# Editing a minibinder against ribonuclease H

How does a small helical protein grip a surface where oily leucines and phenylalanines lie among charged side chains? Covering nonpolar groups is generally favorable, but polar groups that lose their water need new partners. Such a site is our problem on ribonuclease H from Buchnera aphidicola subsp. Schizaphis graminum.

The target sequence: MLKLVKMFSDGSCLGNPGSGGYGTILRYKLHEKILTSGFFLTTNNRMELMGVICGLESLKESCIVEITIDSQYVKQGITNWIATWEKKKWKTTKKKLIKNLDLWLRINAVIKNHHITWFWVKAHMGHLENERCDKIARQSAQSPSVKDFFYENNFYQNKNL

The starting 63-residue binder: QPRISPAERRDLQGLRKSTQTILDLAEAELASGDESEEDVAYDRYAVRFARGNIAMVDEELAQ

Modelled complex:
Amino acid sequence: MLKLVKMFSDGSCLGNPGSGGYGTILRYKLHEKILTSGFFLTTNNRMELMGVICGLESLKESCIVEITIDSQYVKQGITNWIATWEKKKWKTTKKKLIKNLDLWLRINAVIKNHHITWFWVKAHMGHLENERCDKIARQSAQSPSVKDFFYENNFYQNKNL
Amino acid sequence: QPRISPAERRDLQGLRKSTQTILDLAEAELASGDESEEDVAYDRYAVRFARGNIAMVDEELAQ
Repeated sequence: MLKLVKMFSDGSCLGNPGSGGYGTILRYKLHEKILTSGFFLTTNNRMELMGVICGLESLKESCIVEITIDSQYVKQGITNWIATWEKKKWKTTKKKLIKNLDLWLRINAVIKNHHITWFWVKAHMGHLENERCDKIARQSAQSPSVKDFFYENNFYQNKNL
Repeated sequence: QPRISPAERRDLQGLRKSTQTILDLAEAELASGDESEEDVAYDRYAVRFARGNIAMVDEELAQ
């Protein structure tokens, strides 16, 4: 019998690009776990992805996971883009890398380990858990401690091609 | 006492795994021998970039 985990996640970035962070809350029965990290130089979209990825990767076994987020970027990737990208072996027709490819590969791998239901919500519509995640993400963005190596090395803005 | 937190280590390990996937994809494409000059240049860049990132991540993980 698989555990039912509720996940809430949000990302924040001070400037875009800029210092960023994510806040993720995992809930199992009455137990709660908070995951957060702050990054020196990143983007809002990367933090929205990171929050979901880190939440799912923290699970030690296959779970039923109900994910509540307000990210249109994550929604578009999960519902539309990943299937096409996988079919095309993660390459575009013009040989440009997919933006945030590192994180899309991570999320695609980890979602296959779980039974996920997505709840796509609108920001500022009274979702207390997501408001709490937003606060956590903003706090981590204000006190960054981790380098977003893939983003900072400018892979997506190839200076040598 | 470790210089990186458990959360930072987890993030670095995740990044390493995804960058390795990019490297593996690029190397497989190069080995196929069925690529245009532009495709070869792109894949060679991807290999160089991925190897550099993995080396930097591994250096951080070793601390």

Every structure and outcome here is computed rather than measured. Each round edits the best binder so far, the parent sequence.

## D11E+Y42E+Y45D

In binder helix 1, Asp11 hydrogen-bonds to target Ser37. In helix 2, Tyr42 rests against target Lys95 and Leu97, and Tyr45 against target Phe155, Asn158 and Leu161. Should these edits go into affinity maturation?

No; they are predicted to undermine binding. No reliable bound arrangement emerges. Trading aromatic rings for acids may cost packing, but we cannot single out an edit.

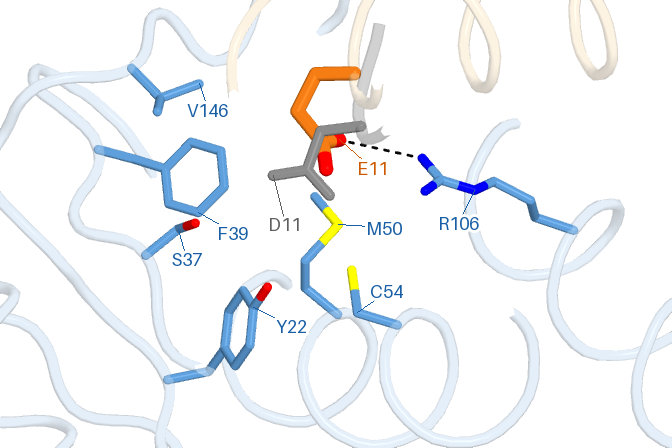
D11E with target Tyr22, Ser37 and Arg106, showing the old side chain in gray, the new in orange and target residues in blue. Each close-up shows one of several predicted models, with close polar atoms joined by dashes; the text follows the consensus of the predictions, so the two can differ.

## S18D+T21S+Y42N

Binder Ser18, in helix 1, hydrogen-bonds to the backbone of target Asp102. Binder Thr21 touches target Leu105, and Tyr42 meets target Lys95 and Leu97. If our budget covers only improvements, does this variant qualify?

It doesn't; predicted binding falls sharply. The binder's placement is uncertain, though an aspartate beside target Asp102 could plausibly be repelled.

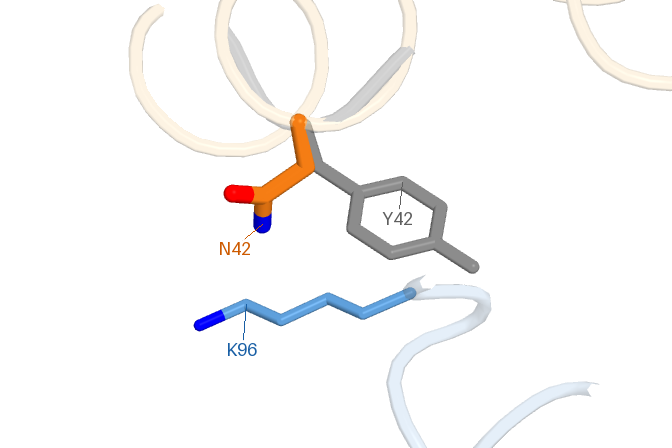
Y42N with target Lys96, the old binder overlaid on the new pose.

## L15Y+D39Y

Binder Leu15, in helix 1, nestles against target Asp102, Phe149 and Phe150. Asp39, in helix 2, forms a salt bridge with target Lys95. In short, what should we expect from tyrosines here?

They are expected to diminish binding. Without a dependable model of the complex, crowding and a lost charge pair remain guesses.

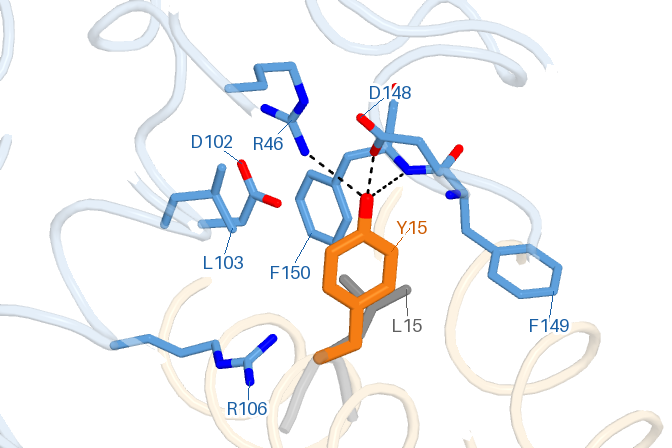
L15Y with target Asp102, Phe149 and Phe150.

## Y45D+M56F

Binder Tyr45 touches target Phe155 and Leu161 and hydrogen-bonds to target Asn158. Further along helix 2, Met56 meets target Phe149. Does this variant lose affinity?

Yes, predicted affinity is lost. The binder finds no convincing position, so contacts cannot tell us which edit is responsible.

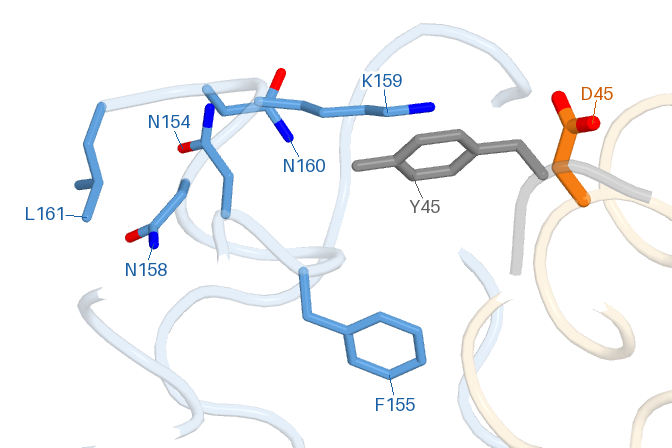
Y45D with target Phe155, Asn158, Lys159 and Leu161.

## G14D+Y42I+F49L

Binder Gly14, in helix 1, grazes target Arg106. In helix 2, Tyr42 meets target Lys95 and Leu97, and Phe49 meets target Phe150, Asn153 and Phe155. Do these edits raise, lower or preserve binding?

They lower predicted binding greatly, leaving the pose unresolved. Smaller aliphatic side chains may be poor substitutes for the rings, although the new acid could also contribute.

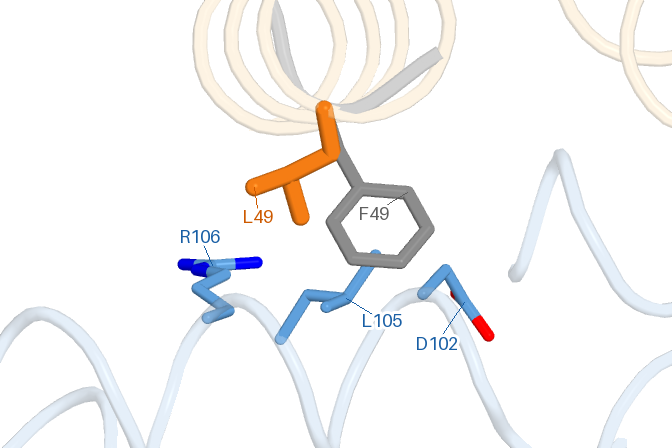
F49L with target Asp102, Leu105 and Arg106, the old binder overlaid on the new pose.

## E8R+Y45L

Binder Glu8, in helix 1, hydrogen-bonds to target Ser145 and touches target Val146. Binder Tyr45 lies against target Phe155, Asn158 and Leu161. Is this a gain-of-affinity pair?

Yes, predicted affinity improves greatly, and this becomes the parent sequence. Binder Arg8 stays against target Val146 and hydrogen-bonds to the backbone of target Lys147, while binder Leu45 has no lasting contact. Arginine's long reach and hydrogen-bond donors may suit this target loop, but neither edit is tested alone.

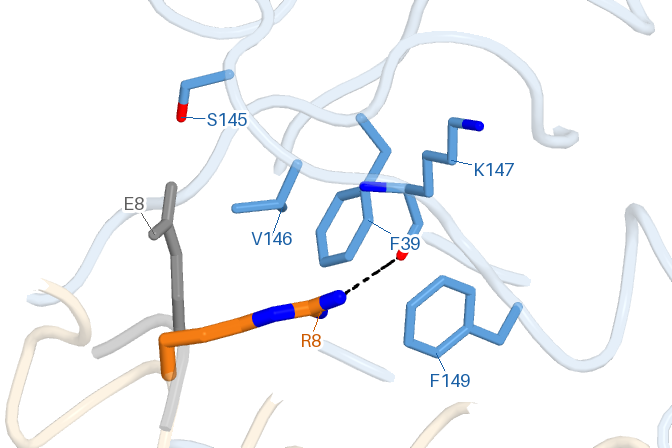
E8R with target Ser145, Val146 and Lys147.

## R8Q+N53V

Binder Arg8 holds the backbone of target Lys147, and Asn53, in helix 2, hydrogen-bonds to target Asn153. Should we take these edits forward?

No; they seem to weaken modelled binding. Binder Gln8 still touches target Val146, but Val53 only brushes target Phe149 and Asn153. The missing hydrogen bonds are a likely cause.

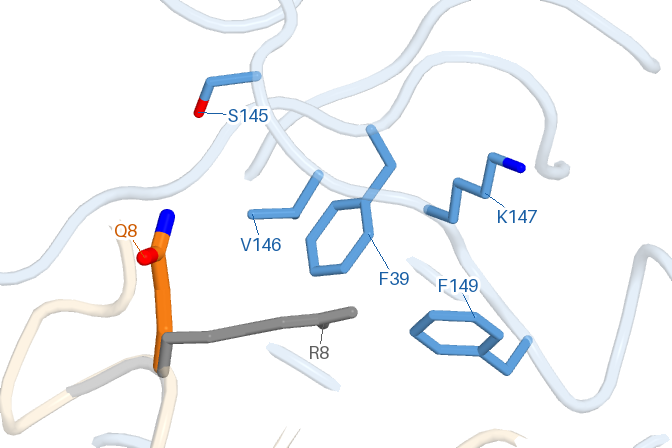
R8Q with target Val146 and Lys147.

## L12M+F49H

Binder Leu12, in helix 1, leans on target Phe149, while binder Phe49 now only skims target Asn153. Does this pair earn a place in a budget reserved for gains?

It doesn't; predicted binding is about flat. Binder Met12 keeps the old contact, and His49 hydrogen-bonds to the backbone of target Asn153 and Phe155. Those bonds may merely repay the cost of stripping water from histidine.

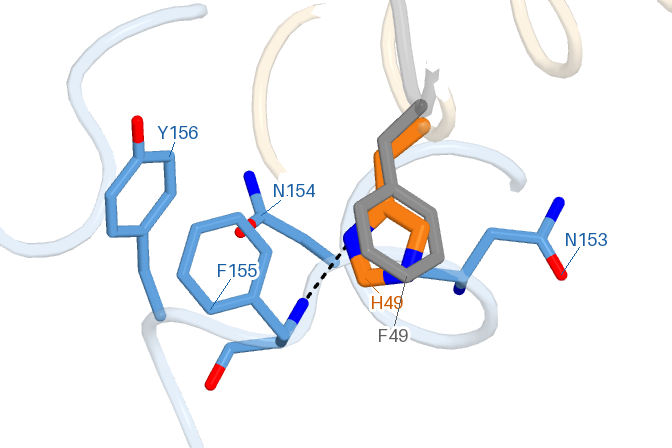
F49H with target Asn153, Asn154 and Phe155.

## I22Y+E29S+A46S

In binder helix 1, Ile22 sits among target Leu101, Asp102, Leu105 and Phe150, and Glu29 pairs with target Lys91. Ala46, in helix 2, has no regular partner. What effect would you report?

These edits are expected to diminish binding severely. Binder Tyr22 reaches target Leu97 but leaves target Asp102 and Leu105, and binder Ser29 forms no salt bridge. Binder Leu15 and Ser18 also lose packing, suggesting that the larger ring may displace the helix.

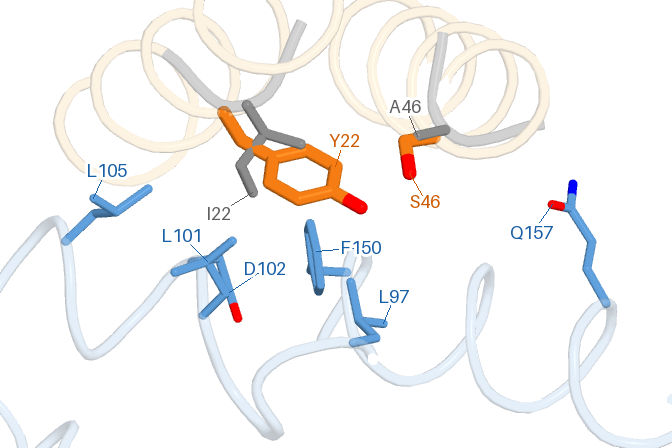
I22Y+A46S with target Leu97, Leu101, Leu105 and Phe150.

## R10N+S18H+D39H

Binder Arg10, in helix 1, touches target Ser58. Binder Ser18 fits against target Asp102, Leu105 and Arg106, and binder Asp39 now grazes target Lys94. Does this variant lose affinity?

Yes, the predicted loss is large, and no trustworthy pose remains. Histidine may be too bulky for serine's place, though the other edits cloud that reading.

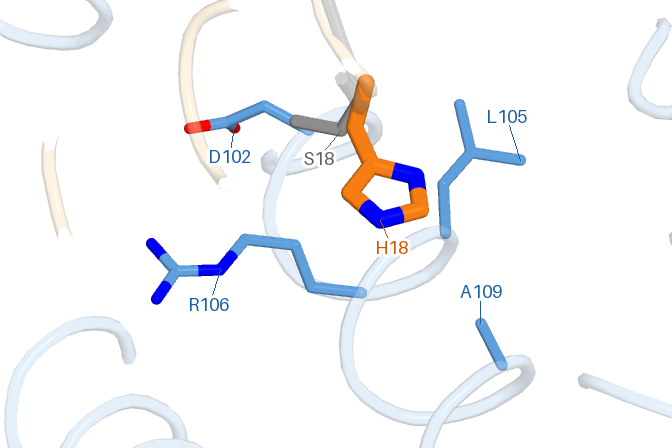
S18H with target Asp102, Leu105 and Arg106.

## A7L+M56L

Consider binder Ala7, in helix 1, which has no persistent contact, and Met56, which touches target Phe149 and Asn153. Do leucines raise, lower or preserve binding?

They raise predicted binding slightly, and both enter the parent sequence. Binder Leu7 brushes target Tyr22, Thr36, Ser37 and Cys54, while binder Leu56 stays on target Phe149. A little extra nonpolar coverage might explain the gain.

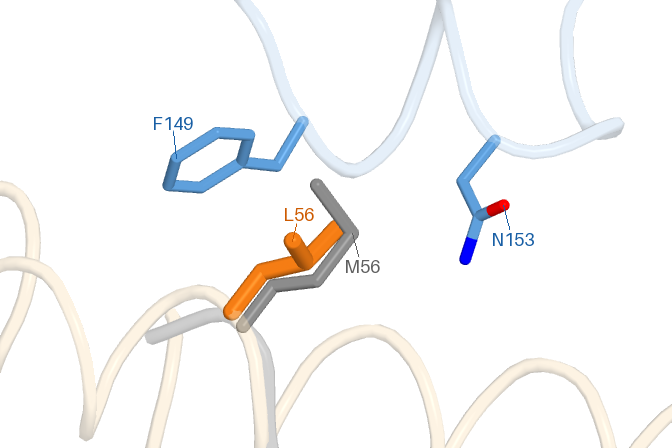
M56L with target Phe149 and Asn153.

## D11E+L15A+K17R

Along binder helix 1, Asp11 now pairs with target Arg106, Leu15 meets target Phe149 and Phe150, and binder Lys17 has no stable partner. Is this a gain-of-affinity combination?

No, predicted affinity is essentially unchanged. Binder Glu11 hydrogen-bonds to target Tyr22 and Ser37, and binder Arg17 pairs with target Glu57, but Ala15 no longer reaches the phenylalanines. The gains and losses may cancel.

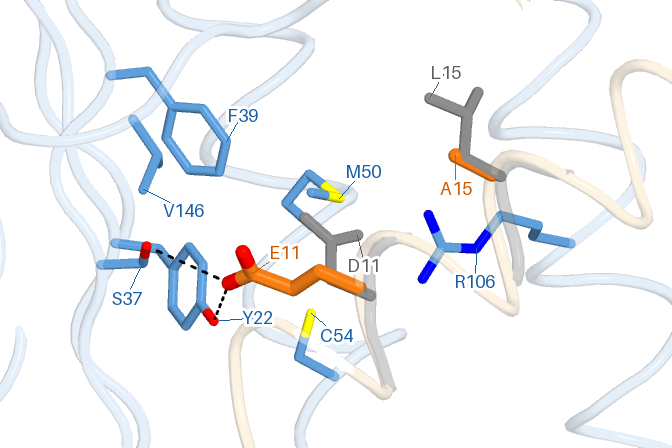
D11E+L15A with target Tyr22, Ser37 and Arg106.

## L15A+L45D

Binder Leu15 covers target Phe149 and Phe150, while binder Leu45 remains unengaged. Should these edits go into affinity maturation?

They are optional; predicted binding seems unaffected, and the parent sequence stays. Binder Asp45 forms a salt bridge with target Lys159, perhaps offsetting the packing that alanine gives up.

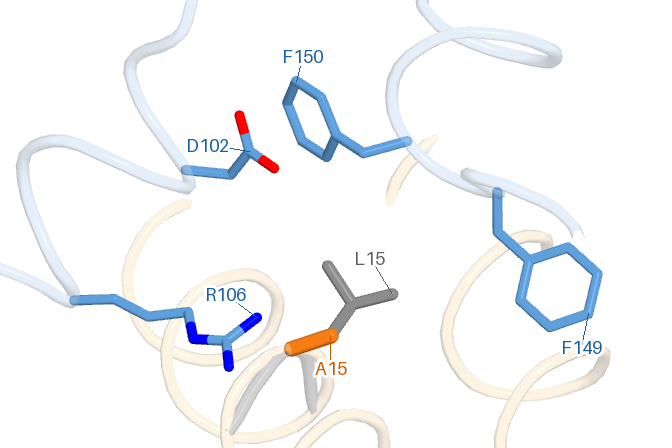
L15A with target Arg106, Phe149 and Phe150.

## R8K+Y42N+L56I

Binder Arg8 engages target Val146 and Lys147, binder Tyr42 currently lacks a consistent contact, and Leu56 touches target Phe149. If we pay only for improvements, does this set qualify?

It doesn't; computed binding drops steeply. Lysine for arginine and isoleucine for leucine look conservative, but without a credible pose the cause stays open.

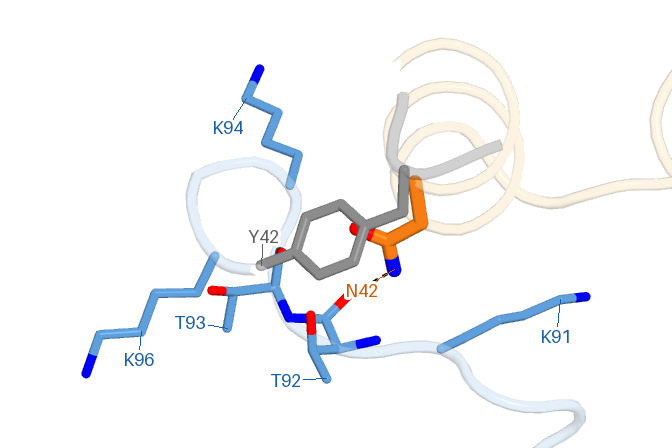
Y42N with target Lys91, Lys94 and Lys96, the old binder overlaid on the new pose.

## L15Y+N53I

Binder Leu15 lies on target Phe149 and Phe150, and binder Asn53 hydrogen-bonds to target Asn153. Briefly, what is the expected effect?

The pair is expected to diminish binding slightly. Binder Tyr15 hydrogen-bonds to target Asp148, while Ile53 touches target Phe150 and Asn153 without the old hydrogen bond. Binder Glu29 also loses its salt bridge with target Lys91, so the losses may narrowly outweigh the gains.

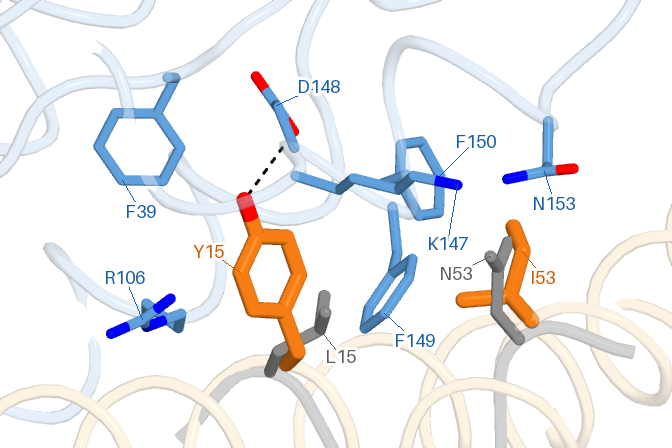
L15Y+N53I with target Asp148, Phe150 and Asn153.

## E29F+L45D+A46V

Binder Glu29 pairs with target Lys91, while binder Leu45 and Ala46 have no settled partners. Does this variant lose affinity?

No, it gains slightly in predicted affinity, and the edits are kept. Binder Phe29 lies against target Lys89 and Lys91, binder Asp45 pairs with target Lys159, and Val46 reaches target Leu97. Binder Glu35 takes up a salt bridge with target Lys91, which may compensate for the one removed.

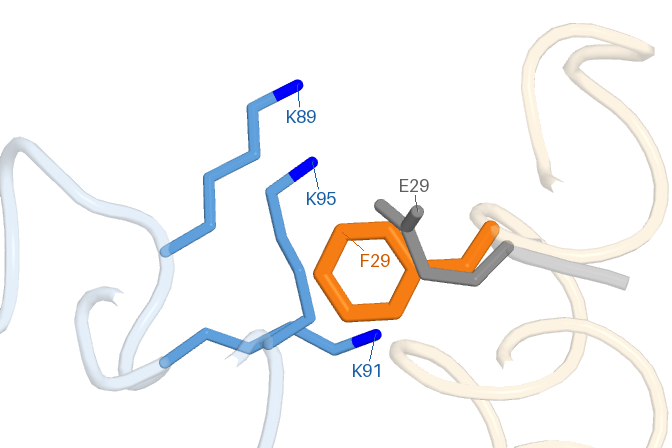
E29F with target Lys89, Lys91 and Lys95.

## What this target wants

That last variant is the best overall, with far better predicted binding than the start and a confidently modelled interface. It carries A7L+E8R+E29F+Y45D+A46V+M56L.

Its sequence: QPRISPLRRRDLQGLRKSTQTILDLAEAFLASGDESEEDVAYDRDVVRFARGNIALVDEELAQ

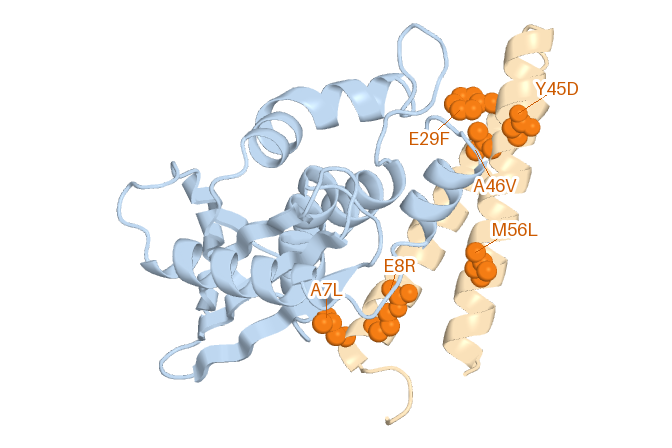
The final complex, with the target pale blue, the binder pale orange and side chains that differ from the start as orange spheres.

The predictions favor nonpolar cover for the target's oily patches: binder Leu12, Leu15 and Leu56 on target Phe149, binder Ile22 on target Leu101 and Leu105, and binder Phe49 on target Phe150. Alongside other edits, alanine at binder position 15 and histidine at 49 are tolerated.

They also favor hydrogen bonds from a long binder Arg8 to the backbone of target Lys147, a small Ser18 to that of target Asp102, and a polar Asn53 to target Asn153. Binder acids at 35 and 43 complement target Lys91. Binder Asp45 suits target Lys159 in the later designs, although it appears in earlier losing rounds, so context matters.

They disfavor tyrosine at binder positions 15 or 22, acid or bulk at 18, branched nonpolar residues at 53, and replacing Arg8 or Tyr42, which ends up against target Lys96 and Leu97. Because every round combines edits, each of these preferences is an inference.